The site on this target, a BTB domain-containing protein from Panagrolaimus, is a largely helical surface where leucine, isoleucine, methionine and tyrosine side chains lie beside polar and charged ones. A binder has to cover the greasy parts closely while accommodating the polar groups it displaces water from. The starting design is a helical minibinder of 86 residues.

Target sequence: MILAARSSVFLTMFKSEVKEDKIEITDFPYEVVKVGIMRCYGINEPYNLTMENNMLLLQFFEKYNMQMFKNELEIYLIGQISVLNVCDIVNTSLKAKSPKLKHYCAEYLLNCMRNSTPVPNYVSLDNDFAIQLLGKSLGARPNT

Starting binder sequence: QQEIKSYKEIFERISQNPMAFFLLKKVLKRLKEKKVDVYKDVIEFLLSADSPEDFRNRLKNNYKDYSNEILKFLLIAIRKISREYQ

In silico complex, binder last:
Amino acid sequence: MILAARSSVFLTMFKSEVKEDKIEITDFPYEVVKVGIMRCYGINEPYNLTMENNMLLLQFFEKYNMQMFKNELEIYLIGQISVLNVCDIVNTSLKAKSPKLKHYCAEYLLNCMRNSTPVPNYVSLDNDFAIQLLGKSLGARPNT
Amino acid sequence: QQEIKSYKEIFERISQNPMAFFLLKKVLKRLKEKKVDVYKDVIEFLLSADSPEDFRNRLKNNYKDYSNEILKFLLIAIRKISREYQ
Repeated sequence: MILAARSSVFLTMFKSEVKEDKIEITDFPYEVVKVGIMRCYGINEPYNLTMENNMLLLQFFEKYNMQMFKNELEIYLIGQISVLNVCDIVNTSLKAKSPKLKHYCAEYLLNCMRNSTPVPNYVSLDNDFAIQLLGKSLGARPNT
Repeated sequence: QQEIKSYKEIFERISQNPMAFFLLKKVLKRLKEKKVDVYKDVIEFLLSADSPEDFRNRLKNNYKDYSNEILKFLLIAIRKISREYQ
């Protein structure tokens, strides 16, 4: 009942077809599913998961259309952007369909390029995002 | 004169950063794949550069009189390709 109220995907599952007393979620680690479900029951924990698991949690919230919790996690992840994780957060933002998070990562990376700040994991960037990022870097008109 | 200096300043910043140079090579590969006729041999030659310094030296030593025109072309091409993915 609470899952259906907090997730339109779970609502649809309960309306159309019911596995009697069991829902299996196998495409995410147990720790991620546990936190995601606990949020539906009003149990708010600090985001003490690893960054890897928080990135998976964002994808979980997107998959199950839990937009309010997705928005909260996006704000947290924006505050955690660093040279060590920005490329992973970019790739997560694409998988989780998060234009807001993508935008903040792009602005962070553009600043790194302007200041010649090293970004160790840049080879992992999504190819289309990388091309767009370079285009944005060159979007300022030359002074004439 | 001033416009020429401005294009060089943009690409000089790009060539000094390994991430930006990596991105530039992705664009050069995309231009080669799209069979862009203008500056085809130049694109292939620059794509073979192993480092930002190598890229700058190739442009300076082999295309000195045309380096700003080549850089202007690359900027226009990057913006066009970037728009295709918006």

All structures and binding outcomes here are computer predictions, with nothing measured. Each step makes one mutation in the binder and compares it with the baseline, the best design up to that point.

## Step 1: Phe22 to leucine

The first mutation puts leucine in place of Phe22, whose ring in the binder's second helix rests against the target's Tyr122 and Val123. Per the model, this probably lowers affinity sharply, and the starting design remains the baseline. No reliable bound arrangement emerges, so new contacts cannot be read. Leucine is hydrophobic too, which suggests that the flat ring itself matters.

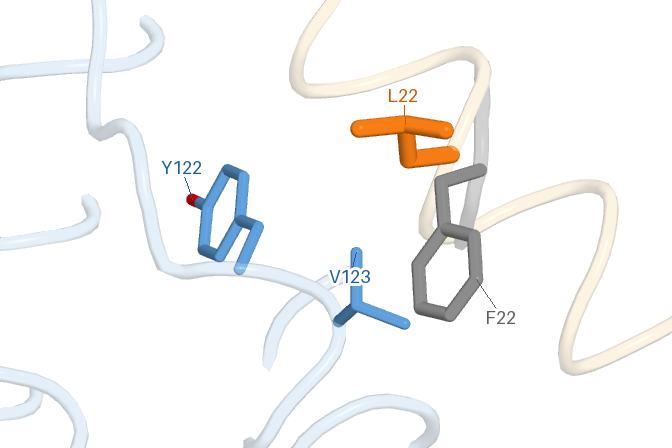
Leucine in place of Phe22 near target Tyr122 and Val123, with the old side chain gray, the new one orange and the target's residues blue. Each close-up shows one of several predicted models, with close polar atoms joined by dashes; a bond that most other predictions lack is treated as absent in the text.

## Step 2: Phe22 to valine

Valine goes in place of Phe22, again removing the ring that meets target Tyr122 and Val123. It would seem that this leaves predicted affinity much lower, so the baseline stands. The model again cannot place the binder with confidence. Valine is short and poorly suited to helices, and it probably cannot replace the ring's broad surface.

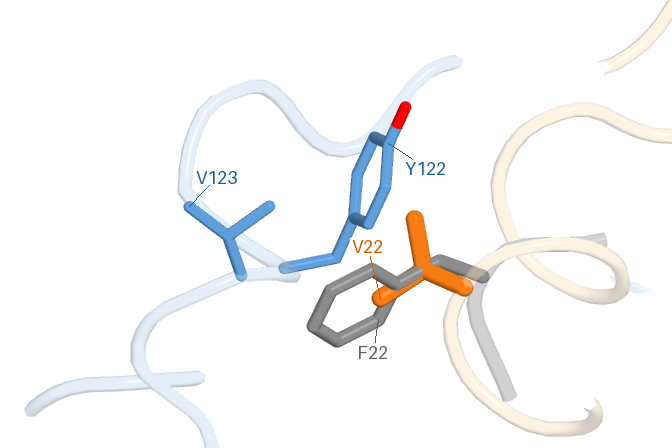
Valine in place of Phe22, with target Tyr122 and Val123.

## Step 3: Ile78 to glutamate

In the binder's fourth helix, glutamate goes in place of Ile78, which lies against target Leu134 and Leu138. Assessed computationally, the variant falls far short of the baseline and is dropped. It has no dependable docked structure. The likely cost is burying a carboxylate against leucines, which offer nothing to replace its lost water.

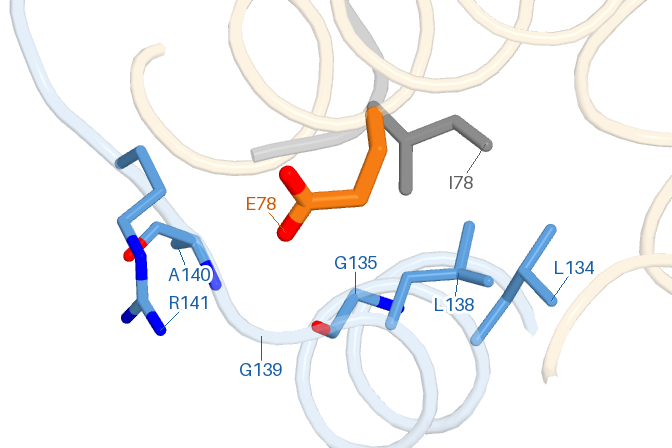
Glutamate in place of Ile78, with target residues including Leu134 and Leu138.

## Step 4: Phe22 to tyrosine

Tyrosine in place of Phe22 adds a hydroxyl to the ring beside target Tyr122 and Val123. Applied to this binder, it yields predicted binding about equal to the baseline's, and phenylalanine stays. Tyrosine keeps both contacts and hydrogen-bonds to the Val123 backbone, while binder Tyr85 loses its packing against target Gln132. The ring appears to be what counts, as the added bond brings no net gain.

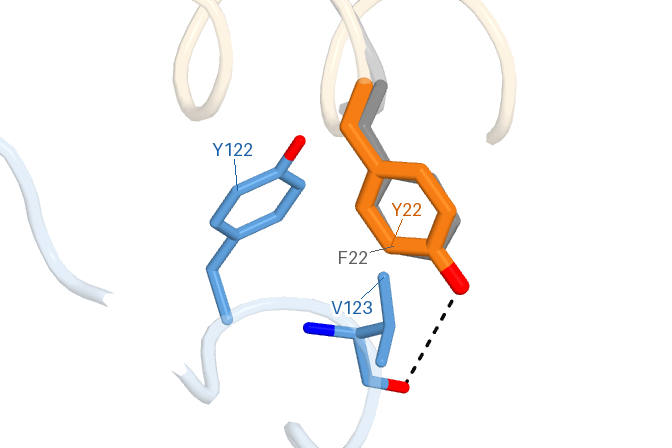
Tyrosine in place of Phe22, with target Tyr122 and Val123.

## Step 5: Tyr85 to leucine

Near the end of the binder's fourth helix, leucine goes in place of Tyr85, which touches target Asp128 and Gln132 and makes a backbone hydrogen bond with the latter. The predicted consequence is strengthened binding, and this design becomes the baseline. Leucine retains those interactions and adds target Ile131. A compact, branched side chain may fit here more easily than a ring. The gain comes even though binder Arg79 now sits near the like-charged target Arg141.

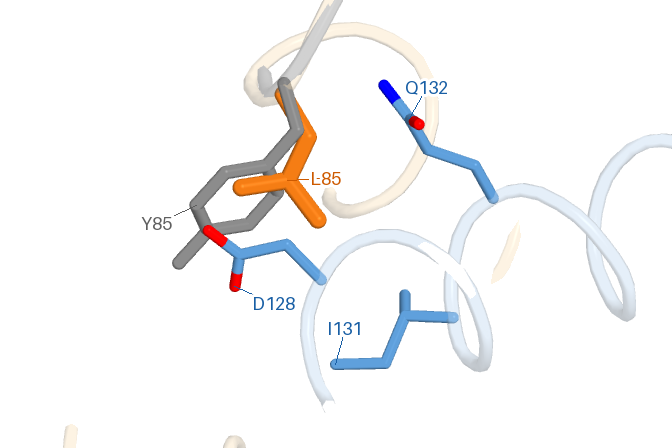
Leucine in place of Tyr85, with target Asp128, Ile131 and Gln132.

## Step 6: Phe22 to alanine

Alanine in place of Phe22 cuts the side chain facing target Tyr122 and Val123 down to a methyl group. Per the model, this probably lowers affinity, and it is not kept. Alanine still meets Tyr122 but loses Val123, while binder Lys26 picks up target Ala130. The missing ring surface is the likely cause, though the contacts do not explain why the drop is milder than with leucine or valine in the starting design.

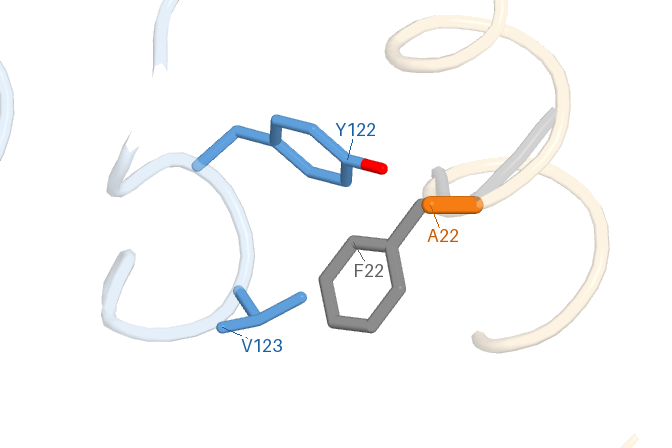
Alanine in place of Phe22, with target Tyr122 and Val123.

## Step 7: Met19 to tryptophan

Tryptophan goes in place of Met19, a second-helix residue nestled among target Leu109, Met113, Val119 and Tyr122. It would seem that predicted affinity ends up far lower, so methionine stays. Tryptophan keeps those neighbours, adds Cys112, Pro118 and Leu133, and hydrogen-bonds to the target backbone at Thr117. More contacts need not mean a better fit: the rigid indole may crowd a space to which flexible methionine adapts.

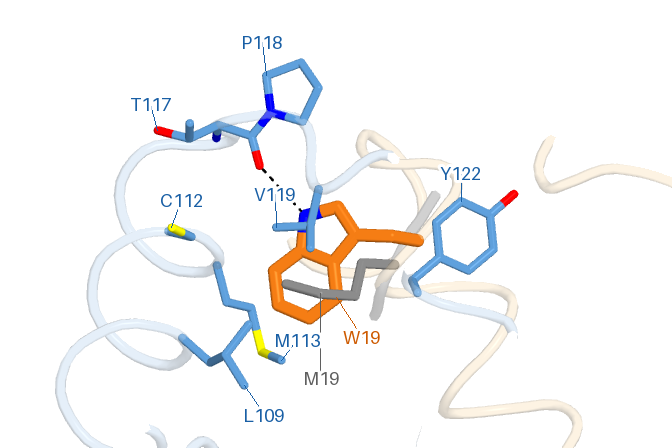
Tryptophan in place of Met19, with target residues including Leu109, Met113, Val119 and Tyr122.

## Step 8: Ala20 to methionine

Next along the helix, methionine goes in place of Ala20, which only grazes target Met113 and Leu134. Assessed in the model, this binder outperforms the baseline and replaces it. Met20 settles against Met113, plausibly covering hydrophobic surface that alanine is too short to reach. Binder Met19 and Leu24 lose touch with target Leu109 and Leu134, respectively. Binder Arg79 is also no longer close to target Arg141, which may ease repulsion.

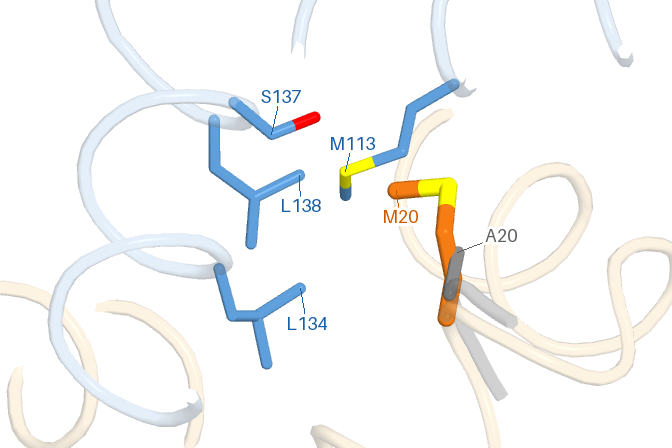
Methionine in place of Ala20, with target Met113, Leu134, Ser137 and Leu138.

## Step 9: Leu85 to methionine

Methionine goes in place of Leu85, which contacts target Asp128, Ile131 and Gln132. Applied to the baseline, it yields a binder predicted to be looser, and leucine is retained. The same contacts persist, including the backbone hydrogen bond with Gln132, so they do not explain the loss. A longer, unbranched chain may give up more freedom on binding.

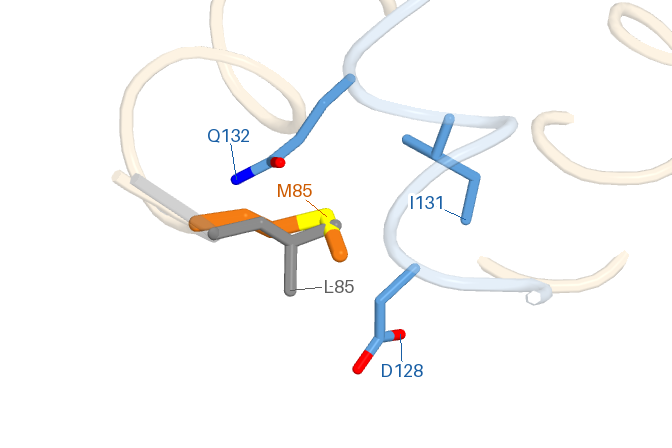
Methionine in place of Leu85, with target Asp128, Ile131 and Gln132.

## Step 10: Arg30 to glutamate

Glutamate goes in place of Arg30, a second-helix residue that forms a salt bridge with target Asp128 and leans on Ile131. The computed consequence is weakened binding, leaving the baseline unchanged. The salt bridge disappears and Ile131 is only brushed, although binder Met19 regains target Leu109. Losing the charge pair probably accounts for the drop, and a carboxylate near Asp128 may add repulsion.

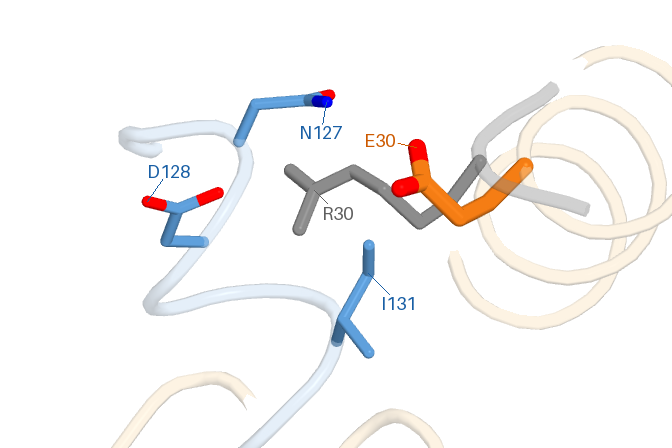
Glutamate in place of Arg30, with target Asn127, Asp128 and Ile131.

## Step 11: Arg79 to alanine

In the fourth helix, alanine goes in place of Arg79, which hydrogen-bonds to the target backbone at Leu138. Per the model, affinity probably falls, so arginine stays. Ala79 lies against target Ala140, Arg141 and Pro142, and binder Lys80 also meets Pro142. These new contacts apparently do not make up for the lost hydrogen bond.

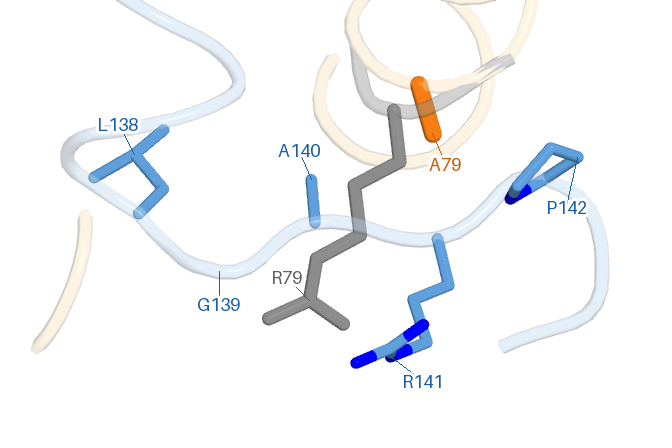
Alanine in place of Arg79, with the target stretch from Leu138 to Pro142.

## Step 12: Phe22 to alanine

Alanine in place of Phe22 is now tried with Met20 present, the ring still resting on target Tyr122 and Val123. It would seem that this leaves modelled affinity lower, and the baseline holds. As before, only the Tyr122 contact survives. The added packing at binder position 20 does not appear to make the ring dispensable.

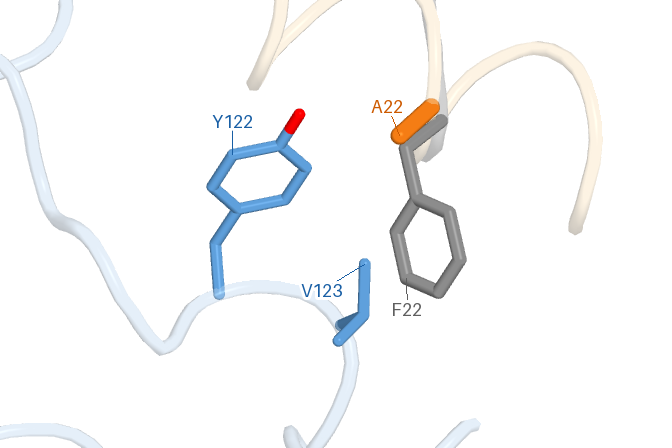
Alanine in place of Phe22, with target Tyr122 and Val123.

## Step 13: Arg30 to histidine

Histidine goes in place of Arg30, the binder's partner for target Asp128 and a neighbour of Ile131. Assessed by prediction, the variant underperforms the baseline and is set aside. Histidine keeps the Ile131 contact but forms no salt bridge, being shorter and mostly uncharged at neutral pH. Together with the glutamate result, this points to the charge pair as arginine's main contribution.

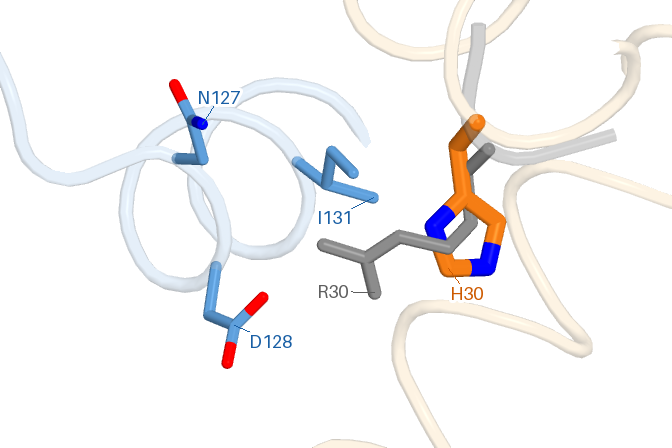
Histidine in place of Arg30, with target Asn127, Asp128 and Ile131.

## Step 14: Lys64 to histidine

Histidine goes in place of Lys64, a fourth-helix residue with no lasting contact with the target. Applied here, it yields a binder predicted to be roughly equivalent to the baseline, and it is not carried forward. Histidine also stays clear of the target, which probably explains the indifference. Binder Leu24 regains target Leu134 without evident benefit.

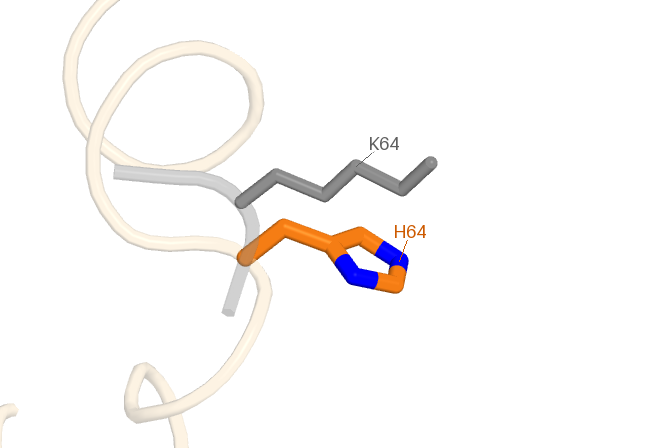
Histidine in place of Lys64, with no target residue close enough to be drawn.

## Step 15: Leu85 to threonine

Threonine goes in place of Leu85, beside target Asp128, Ile131 and Gln132. The expected consequence is largely preserved binding, and the baseline keeps leucine. Threonine loses Ile131 but holds the rest, including the backbone hydrogen bond, while binder Met19 and Leu24 regain target Leu109 and Leu134. Since methionine touches Ile131 and fares worse, compact shape may matter more here than that contact.

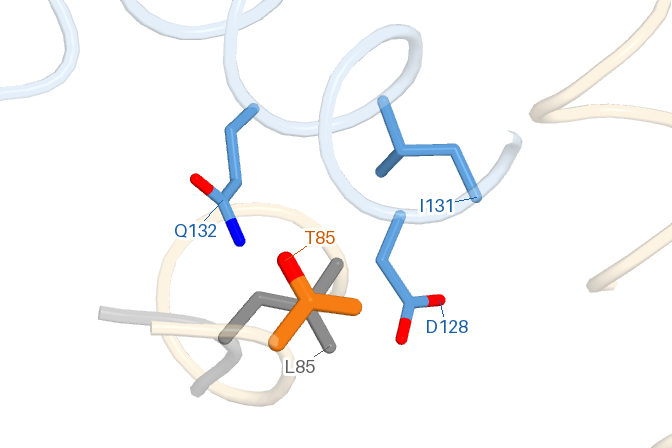
Threonine in place of Leu85, with target Asp128, Ile131 and Gln132.

## Step 16: Leu23 to alanine

Alanine goes in place of Leu23, which reaches from the second helix to target Met113, Ala130, Leu133 and Leu134. Per the model, this probably boosts affinity, and the design becomes the baseline. Ala23 touches only Ala130 and Leu134, and binder Lys26 loses its hydrogen bond to target Asn127. However, binder Ile14, Pro18 and Met19 gain contact with target Leu134, Tyr122 and Leu109, respectively. The smaller side chain may let the surrounding residues seat more closely.

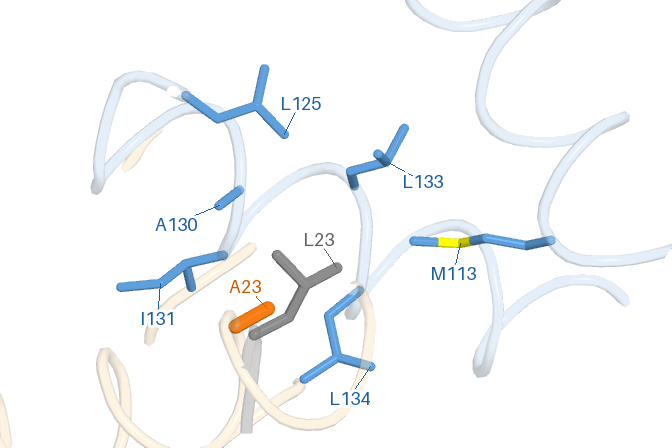
Alanine in place of Leu23, with target residues including Met113, Ala130, Leu133 and Leu134.

## Step 17: Ile10 to alanine

In the binder's first helix, alanine goes in place of Ile10, which by now only skims target Leu138. It would seem that predicted affinity stays about where it was, and so does the baseline. Alanine is just as marginal against Leu138, suggesting that this position contributes little in the current design.

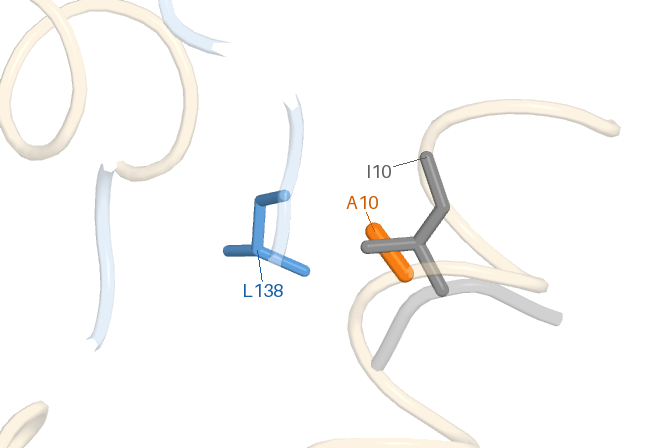
Alanine in place of Ile10, with target Leu138.

## Step 18: Met20 to proline

Proline goes in place of Met20, which now lies against both target Met113 and Leu134. Assessed in silico, this binder performs far below the baseline and is discarded. Proline keeps Met113 but loses Leu134. Besides being short, it lacks a backbone amide hydrogen and restricts the chain, so it may distort the start of a helix that carries much of the interface.

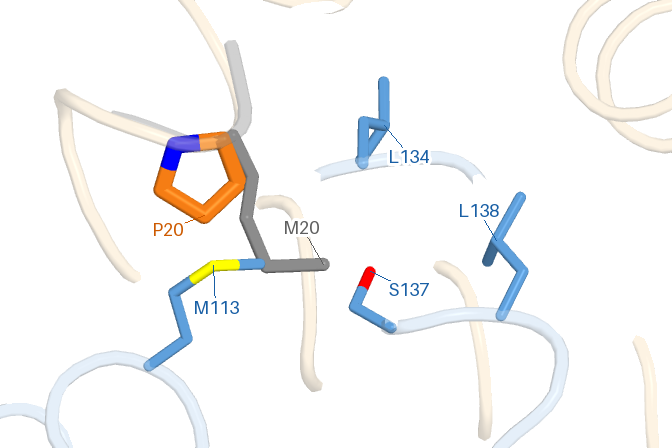
Proline in place of Met20, with target Met113, Leu134, Ser137 and Leu138.

## Step 19: Phe22 to leucine

Leucine in place of Phe22 is tried with Ala23 alongside, where the ring touches target Ala130 as well as Tyr122 and Val123. Applied to this baseline, it yields a looser binder in the prediction and is not kept. Leucine holds Tyr122 and Val123 but misses Ala130, while binder Lys26 recovers its hydrogen bond to target Asn127. The loss is milder than in step 1, yet the ring still seems the better fit.

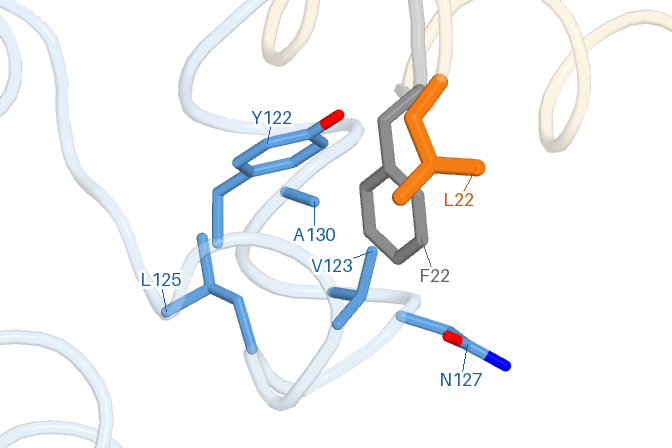
Leucine in place of Phe22, with target residues including Tyr122, Val123 and Ala130.

## What the predictions favor

The best design is the one from step 16, with leucine in place of Tyr85, methionine in place of Ala20 and alanine in place of Leu23. It is predicted to bind far better than the starting design, with a confidently modelled interface.

Final binder sequence: QQEIKSYKEIFERISQNPMMFFALKKVLKRLKEKKVDVYKDVIEFLLSADSPEDFRNRLKNNYKDYSNEILKFLLIAIRKISRELQ

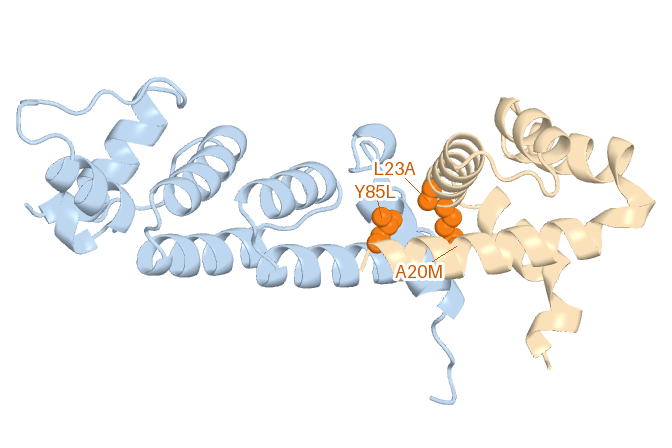
The final complex, with the target pale blue, the binder pale orange and the side chains that differ from the start as orange spheres.

On the binder's second helix, the predictions favor an aromatic ring at position 22 against target Tyr122 and Val123, and flexible methionines at 19 and 20 around target Met113. With Met20 present, they prefer a small residue at 23, facing target Ala130 and Leu134. Position 30 is best served by arginine, paired with target Asp128.

On the fourth helix, they favor hydrophobic Ile78 against target Leu134 and Leu138, Arg79 bonded to the Leu138 backbone, and a compact, branched residue such as leucine or threonine at 85, beside target Asp128 and Gln132. Binder positions 10 and 64 tolerate the mutations tried.

The changes to avoid, by these predictions, are losing the ring at 22, tryptophan at 19, proline at 20, a negative charge at 78, methionine or tyrosine at 85, and giving up the arginine interactions at 30 and 79.